Substitutions in a nanobody directed at the Thermotogaceae protease Prp

The surface covered by the nanobody on the ribosomal processing cysteine protease Prp, from Thermotogaceae, had three parts: a short loop with a lysine and a glycine, the strands beside it, and a helical face rich in acidic side chains. The starting design reached this surface with all three complementarity-determining regions (CDRs) and part of its framework.

Target sequence: MIKIVFYTFKGGYSGFKINGHSNFDVKGKDIVCAAISALSQHTAKMLVKHCGARIVARQEGLLEVALNNIDNFSNVVLSEFKESIEDLQSQYPRNISLEVKEDANRHTVVCS

Starting nanobody sequence: EVQLVESGGGLVQAGGSLRLSCVASGISLRRRLFAWYRQPPGNERDWVATIDSLGTTYADSVKGRFTVSRDNAKNTLYLQMNSLEPEDTATYYCWDNRRNIWGQGTLVTVSS

Folding the sequences together gives this model.
């Protein structure tokens, strides 16, 4: 089971966390893990490169990315990532757990 | 063309209730993150509540009193406001996260 949490702060997406190993099947055909890894690493790279995000944790079975600032571009990136994960979950509902949580750490939405 | 149009504002006595509506056109409410914000007279816009496909979150000042919901058939977002206090006096806005689009606002005045 791969657990994916999207964090929100004041109406925007503020980051995400992926935890666990997708043992999709004991047959070693871990296409669920491969798909999530590709999507999440791509998303993390975009957020770091273009939005100043920081990698809170990156290790086997754990990826956590946090935004320091939320803007329109970061919201689009995270919205598209979430939508792709939702599509994947619809195909593999037993392998992916998805939720949204309020971010305990404050991130101010800057309008300008 | 994408538009958000709020309605349902007005004058209400403290302790009363109001339900605000936000009608979306040109976009679907499905899977998208929407938020309610409010701007008290002479102050900055404050976050009130957020809704997406996975759940809702609320500012501490409105928890237990305000409820966000949606009606996908009417493409309408709602903010049910109960136990209103004079401090809830503000112009209320709905906001589409994906496109960074605001409605025109609807004024709520809570008298003591």
């Amino acid at each position: 089971m791969i657990k994916i949490v999207f964090y929100t702060f004041k109406g925007g997406y503020s980051g995400f966390k992926i935890n666990g190993h997708s043992n999709f099947d004991v047959k070693g055909k871990d296409i669920v893990c491969a798909a999530i890894s590709a999507l999440s690493q791509h998303t993390a790279k975009m957020l770091v490169k273009h939005c100043g995000a920081r990698i809170v944790a990156r290790q086997e079975g754990l990826l956590e990315v946090a935004l320091n600032n939320i803007d329109n571009f970061s919201n689009v990136v995270l919205s598209e990532f979430k939508e792709s994960i939702e599509d994947l979950q619809s195909q593999y509902p037993r392998n992916i757990s998805l939720e949204v949580k309020e971010d305990a750490n404050r991130h101010t939405v800057v309008c300008s | 063309e994408v538009q958000l149009v709020e309605s349902g504002g007005g004058l209400v006595q403290a302790g009363g209730s109001l339900r605000l509506s936000c009608v979306a056109s040109g976009i679907s409410l499905r899977r998208r993150l929407f938020a309610w914000y409010r701007q008290p007279p002479g102050n900055e816009r404050d976050w009130v509540a957020t809704i997406d496909s996975l759940g809702t979150t609320y500012a501490d000042s409105v928890k237990g009193r305000f409820t966000v919901s949606r009606d996908n058939a009417k493409n309408t977002l709602y903010l049910q406001m109960n136990s209103l206090e004079p401090e809830d006096t503000a112009t209320y806005y709905c906001w589409d996260n994906r496109r960074n689009i605001w409605g025109q606002g609807t004024l709520v005045t809570v008298s003591s």

Residues were numbered sequentially along each chain, without an antibody numbering scheme. All structures, and all verdicts on whether binding was strengthened, weakened or maintained, came from computation and not from measurement. Each mutant carried one or two substitutions in the nanobody and was compared with the reference, the best design up to that point.

The first mutant changed arginine 31 to valine and leucine 54 to isoleucine, and its predicted affinity fell sharply. Arg31 in CDR1 had formed a salt bridge with target Asp87 and rested against Glu83, while Leu54 in CDR2 had lain against target Lys82 and the strand from Leu98 to Val100. The mutant could not be placed reliably on the target, so neither the lost charge nor the altered branching could be singled out.

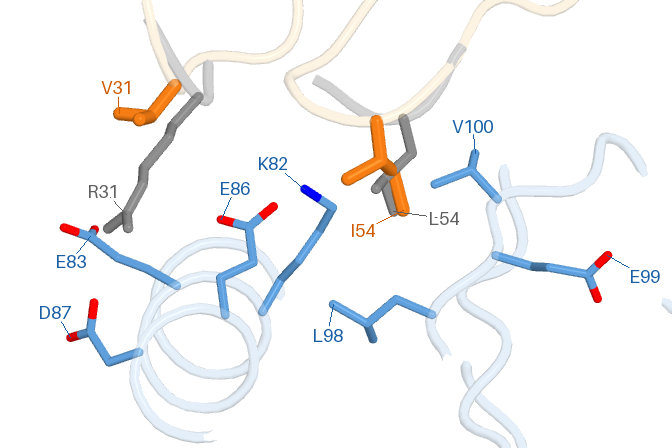
Arginine 31 to valine and leucine 54 to isoleucine near target Lys82, Asp87 and Val100, with old side chains gray, new ones orange and target residues blue. Throughout, dashed lines are the polar contacts of just the one model drawn; the text counts only contacts that most of the models share.

Changing aspartate 52 to lysine and tyrosine 58 to asparagine, both in CDR2, was predicted to be strongly deleterious. Asp52 had made a hydrogen bond to target Tyr13 and a salt bridge to Lys82, whereas Tyr58 had no stable contact. No dependable complex emerged, plausibly because the new lysine would repel target Lys82.

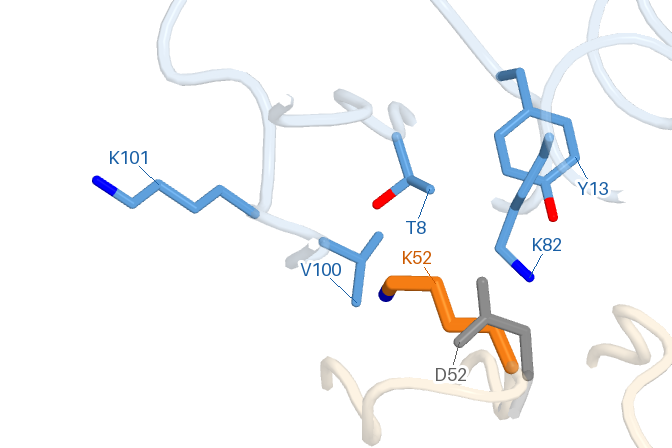
Aspartate 52 to lysine, overlaid on the earlier pose, near target Tyr13 and Lys82.

A mutant with leucine 33 to glutamine and aspartate 52 to phenylalanine ranked far worse and had no well-defined binding mode. Leu33 in CDR1 had covered target Gly11 and Tyr13. The pair put a polar amide on this patch and a bulky ring in place of the carboxylate facing target Lys82, and either could have been responsible.

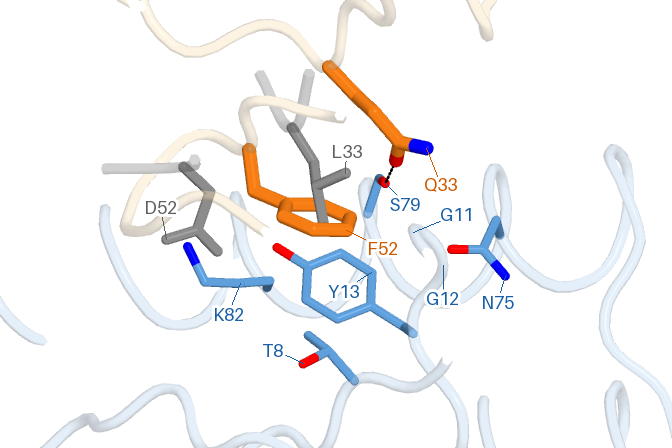
Leucine 33 to glutamine and aspartate 52 to phenylalanine near target Gly11, Tyr13 and Lys82.

Arginine 31 to tyrosine, together with tyrosine 58 to tryptophan, was predicted to be neutral. Tyr31 gave up the salt bridge to target Asp87 and only grazed Glu83, Trp58 made no lasting contact, and nanobody Asn100 lost its packing against target Asn72. The charge at position 31 therefore appeared dispensable. The starting design remained the reference.

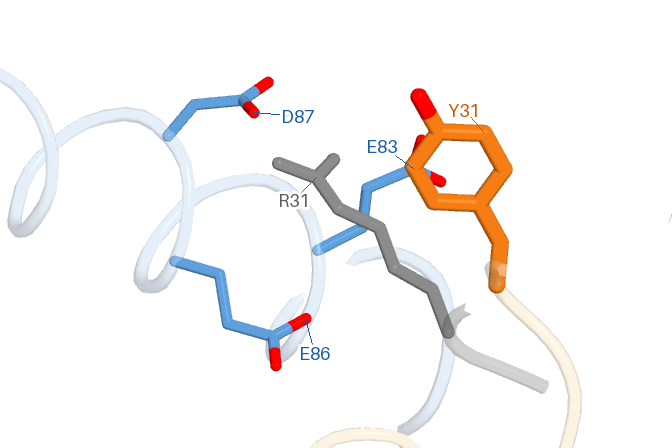
Arginine 31 to tyrosine beside target Glu83, Glu86 and Asp87.

When arginine 31 to tyrosine was instead paired with serine 53 to arginine, the result was computed to be highly unfavorable. Ser53 in CDR2 had formed hydrogen bonds with target Lys82 and Glu86, and the mutant found no convincing orientation. Since Tyr31 had just been accommodated, suspicion fell on Arg53, which may have been too long for the site or repelled by the target lysine.

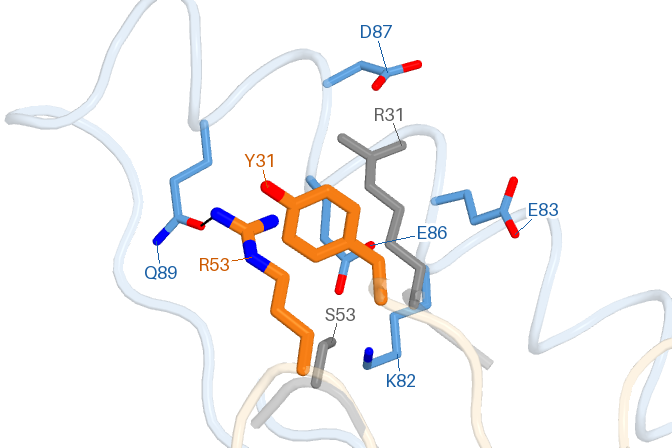
Arginine 31 to tyrosine and serine 53 to arginine near target Lys82, Glu86 and Asp87.

With threonine 50 to arginine and arginine 98 to serine, predicted affinity dropped steeply. Thr50 in CDR2 had packed against target Gly11 and hydrogen-bonded to its backbone. Arg98 in CDR3 had lain on target Ser79 and formed salt bridges with Glu80 and Glu83. The modelled complex was unreliable, perhaps because Arg50 crowded the loop or because serine was too short to cover the helix.

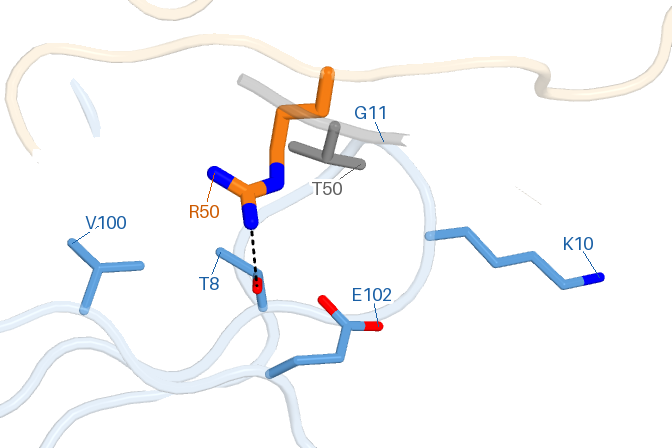
Threonine 50 to arginine near target Thr8, Lys10 and Gly11.

The combination of leucine 33 to methionine and threonine 57 to serine was predicted to be beneficial. The longer, flexible Met33 kept the contacts with target Gly11 and Tyr13 and also reached Thr8 and Gly12. In CDR2, Ser57 still packed against target Glu102, as the threonine had, and added a hydrogen bond to it. Either might have supplied the gain, and both were carried into the new reference.

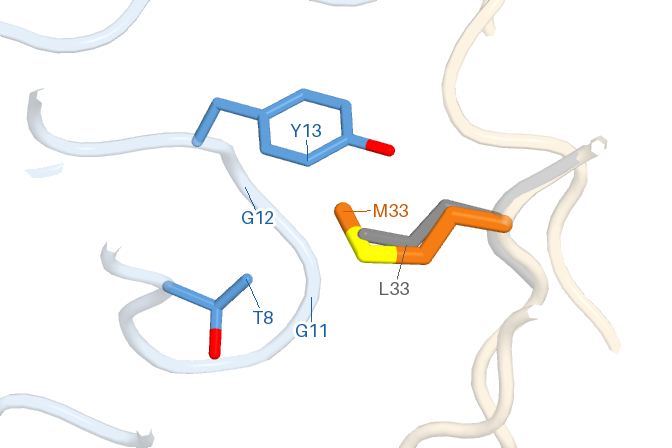
Leucine 33 to methionine beside target Thr8, Gly11, Gly12 and Tyr13.

Methionine 33 to isoleucine with serine 53 to aspartate was predicted to be severely damaging, and the position of the nanobody became uncertain. Ser53 had been hydrogen-bonded to target Glu86, which an aspartate would be expected to repel. The branched isoleucine may also have fitted the target loop less well than Met33.

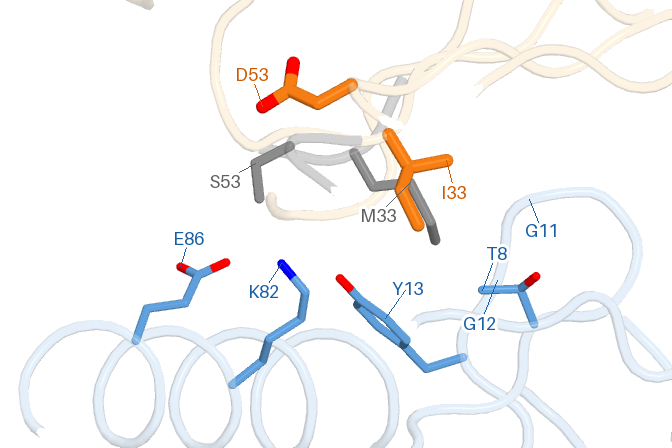
Methionine 33 to isoleucine and serine 53 to aspartate near target Gly11, Tyr13 and Glu86.

The mutant bearing aspartate 52 to alanine and serine 53 to tryptophan ranked much worse. In this reference, Asp52 rested against target Val100 and Ser53 bonded to Glu86. No credible pose was obtained, possibly because the substitutions stripped small polar groups from CDR2 and forced a large ring against the helix.

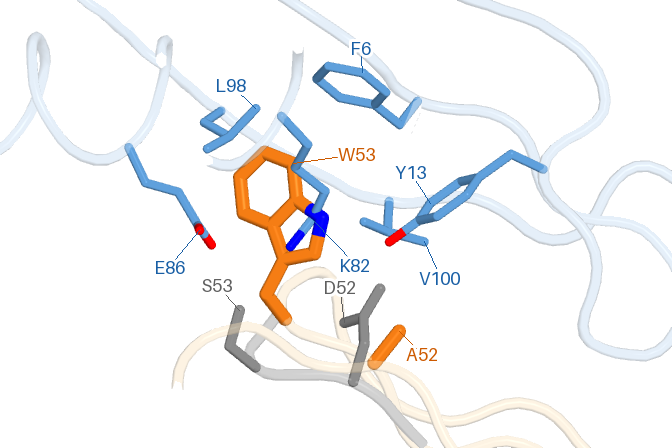
Aspartate 52 to alanine and serine 53 to tryptophan, overlaid on the earlier pose, near target Lys82, Glu86 and Val100.

Tryptophan 95 to glutamine, on its own, was computed to be strongly unfavorable. Trp95 in CDR3 had packed on target Gly11, and without it the complex was poorly defined. Glycine leaves the backbone exposed, and a flat ring probably covered it, or supported the surrounding nanobody loops, in a way that a flexible amide could not.

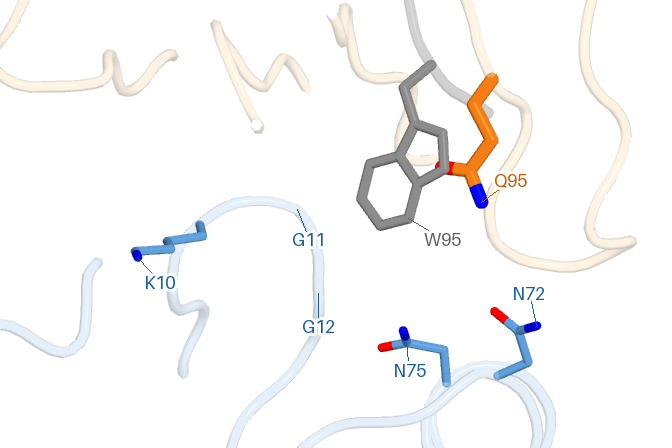
Tryptophan 95 to glutamine near target Lys10, Gly11 and Gly12.

Serine 53 to arginine and leucine 54 to isoleucine together caused a large fall in predicted affinity. The original residues had engaged target Glu86 and the strand from Leu98 to Val100, respectively, and the mutant could not be positioned with confidence. Each substitution had already appeared in a low-ranking mutant, but neither was examined alone.

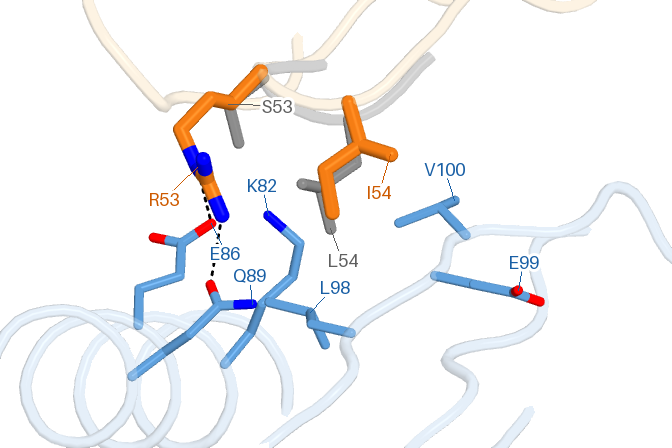
Serine 53 to arginine and leucine 54 to isoleucine near target Glu86, Leu98 and Val100.

The single substitution of arginine 98 to tyrosine was predicted to be highly advantageous. The salt bridges from Arg98 to target Glu80 and Glu83 gave way to a ring lying across Val76, Ser79 and Glu80, with a hydrogen bond to Glu80. The backbones of nanobody Tyr98 and Asn97 now bonded to target Asn72. Nanobody Arg32 took over the salt bridges to Glu80 and Glu83, although Arg31 lost its packing on target Glu86. The design thus seemed to gain coverage of the helix while preserving its charge pairing, and it became the reference.

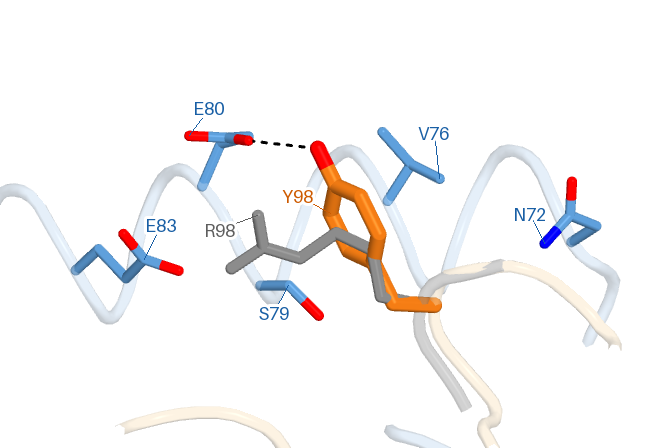
Arginine 98 to tyrosine beside target Asn72, Val76, Ser79, Glu80 and Glu83.

Returning methionine 33 to leucine while changing tryptophan 95 to phenylalanine raised the predicted affinity. Leu33 covered target Gly11, Gly12 and Tyr13 but no longer Thr8. Phe95 only brushed target Gly11, and nanobody Thr50 ceased to pack on it. These losses did not explain the improvement, which may have arisen elsewhere: nanobody Arg31 gained a backbone hydrogen bond to target Lys82 and a salt bridge to Glu83, and Asp52 regained its hydrogen bond to target Tyr13. Both substitutions were kept in the reference, with their separate contributions unresolved.

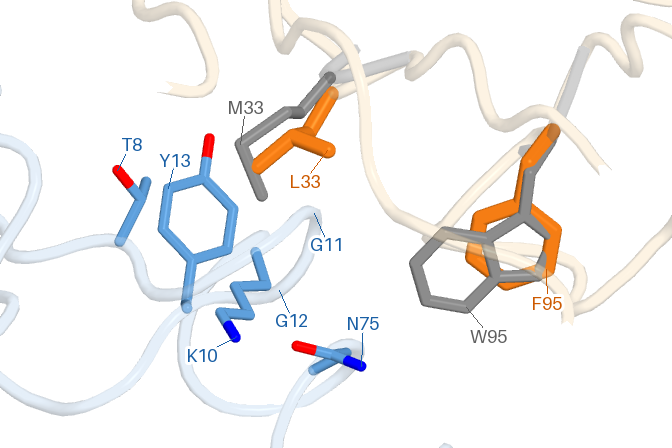
Methionine 33 to leucine and tryptophan 95 to phenylalanine near target Thr8, Gly11 and Tyr13.

Threonine 50 to glutamine was predicted to be tolerated, with no clear gain. Gln50 preserved the hydrogen bond to the backbone of target Gly11 and added one to Thr8, but nanobody Ser57 lost its bond to target Glu102. These changes may have offset each other, and the reference kept its threonine.

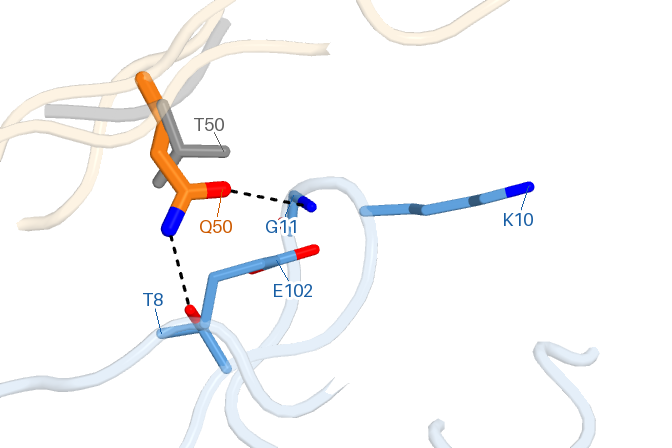
Threonine 50 to glutamine near target Thr8, Gly11 and Glu102.

Leucine 33 to tyrosine combined with aspartate 52 to threonine ranked far below the reference and gave no trustworthy complex. Tyrosine may have been too large for the space Leu33 occupied over target Gly11 to Tyr13. Threonine, in turn, removed the carboxylate that had bonded to target Tyr13 and lain next to Lys82.

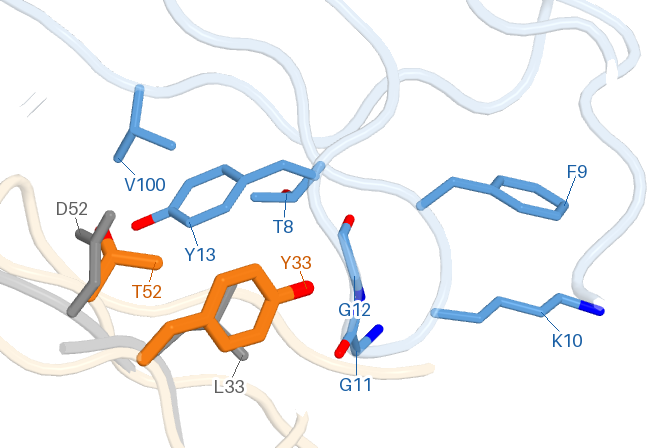
Leucine 33 to tyrosine and aspartate 52 to threonine, overlaid on the earlier pose, near target Gly11, Gly12 and Tyr13.

For leucine 33 to arginine with serine 53 to aspartate, the predicted effect was markedly deleterious, and the binding mode was unresolved. Leu33 had shielded the target loop, and Ser53 had bonded to target Lys82 and Glu86. Burying a charge over the loop and placing an acid beside the glutamate were both plausible penalties.

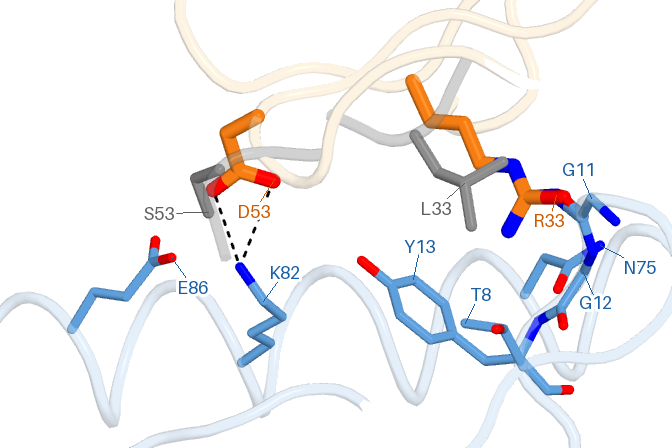
Leucine 33 to arginine and serine 53 to aspartate near target Gly11, Tyr13, Lys82 and Glu86.

Glycine 55 to glutamine together with phenylalanine 95 to isoleucine was computed to be very unfavorable. Gln55 in CDR2 packed against target Val100, which the glycine had scarcely reached, while Ile95 had no persistent contact. Nanobody Arg31 gained a bond to the backbone of target Glu83, and Leu33 and Thr50 gained packing on target Thr8 and Gly11, respectively. However, nanobody Arg31 and Leu54 lost contacts with target Lys82, and Asn97 lost its hydrogen bond to target Asn75. This mixed exchange hardly accounted for so large a decline, which may have reflected the loss of the ring or of glycine's backbone freedom.

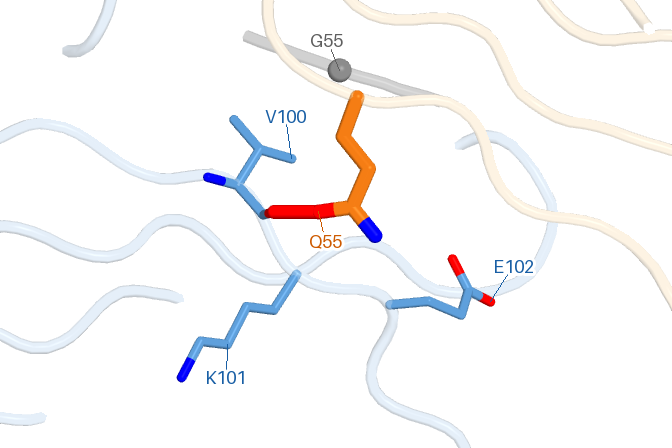
Glycine 55 to glutamine beside target Val100, Lys101 and Glu102.

The best design overall carried threonine 57 to serine, tryptophan 95 to phenylalanine and arginine 98 to tyrosine, with leucine restored at position 33. It ranked far better than the starting design, and its interface was predicted with confidence.

Final nanobody sequence: EVQLVESGGGLVQAGGSLRLSCVASGISLRRRLFAWYRQPPGNERDWVATIDSLGTSYADSVKGRFTVSRDNAKNTLYLQMNSLEPEDTATYYCFDNYRNIWGQGTLVTVSS

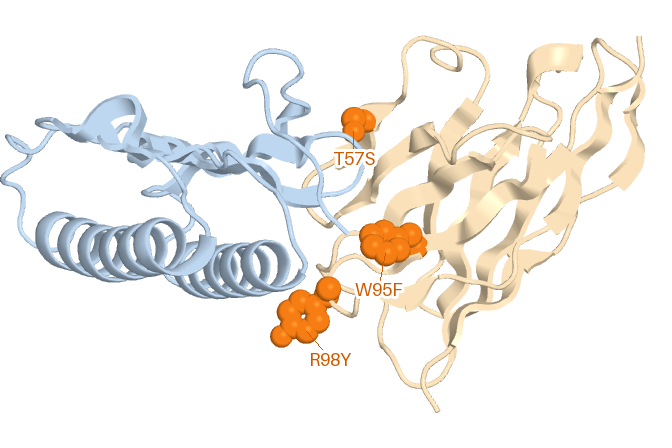
The whole final complex, with the target pale blue, the nanobody pale orange and side chains that differ from the start as orange spheres.

On the target helix, the predictions favored tyrosine at nanobody position 98, the only substitution shown to help by itself, with Arg31 and Arg32 meeting the acidic residues and Asn97 bonding to target Asn75. Over the target's glycine loop, they favored leucine or methionine at position 33, an aromatic ring at 95, and a neutral hydrogen-bonding residue, threonine or glutamine, at 50. Framework Tyr37 and Trp47 contacted target Lys10 but were never varied. In CDR2, the preferred set was Asp52 against target Tyr13 and Lys82, a small uncharged Ser53 bridging target Lys82 and Glu86, Leu54 on the strand, and Ser57 at target Glu102.

The predictions disfavored glutamine at nanobody position 95 directly. Through paired substitutions only, they also argued against replacing Asp52, placing charge or bulk at 53, using polar, charged, aromatic or beta-branched residues at 33, and introducing arginine at 50, isoleucine at 54 or 95, glutamine at 55 or serine at 98. Despite the acidic helix, the computed preference was for a binder that covered this surface closely and kept its charges in a few well-matched positions.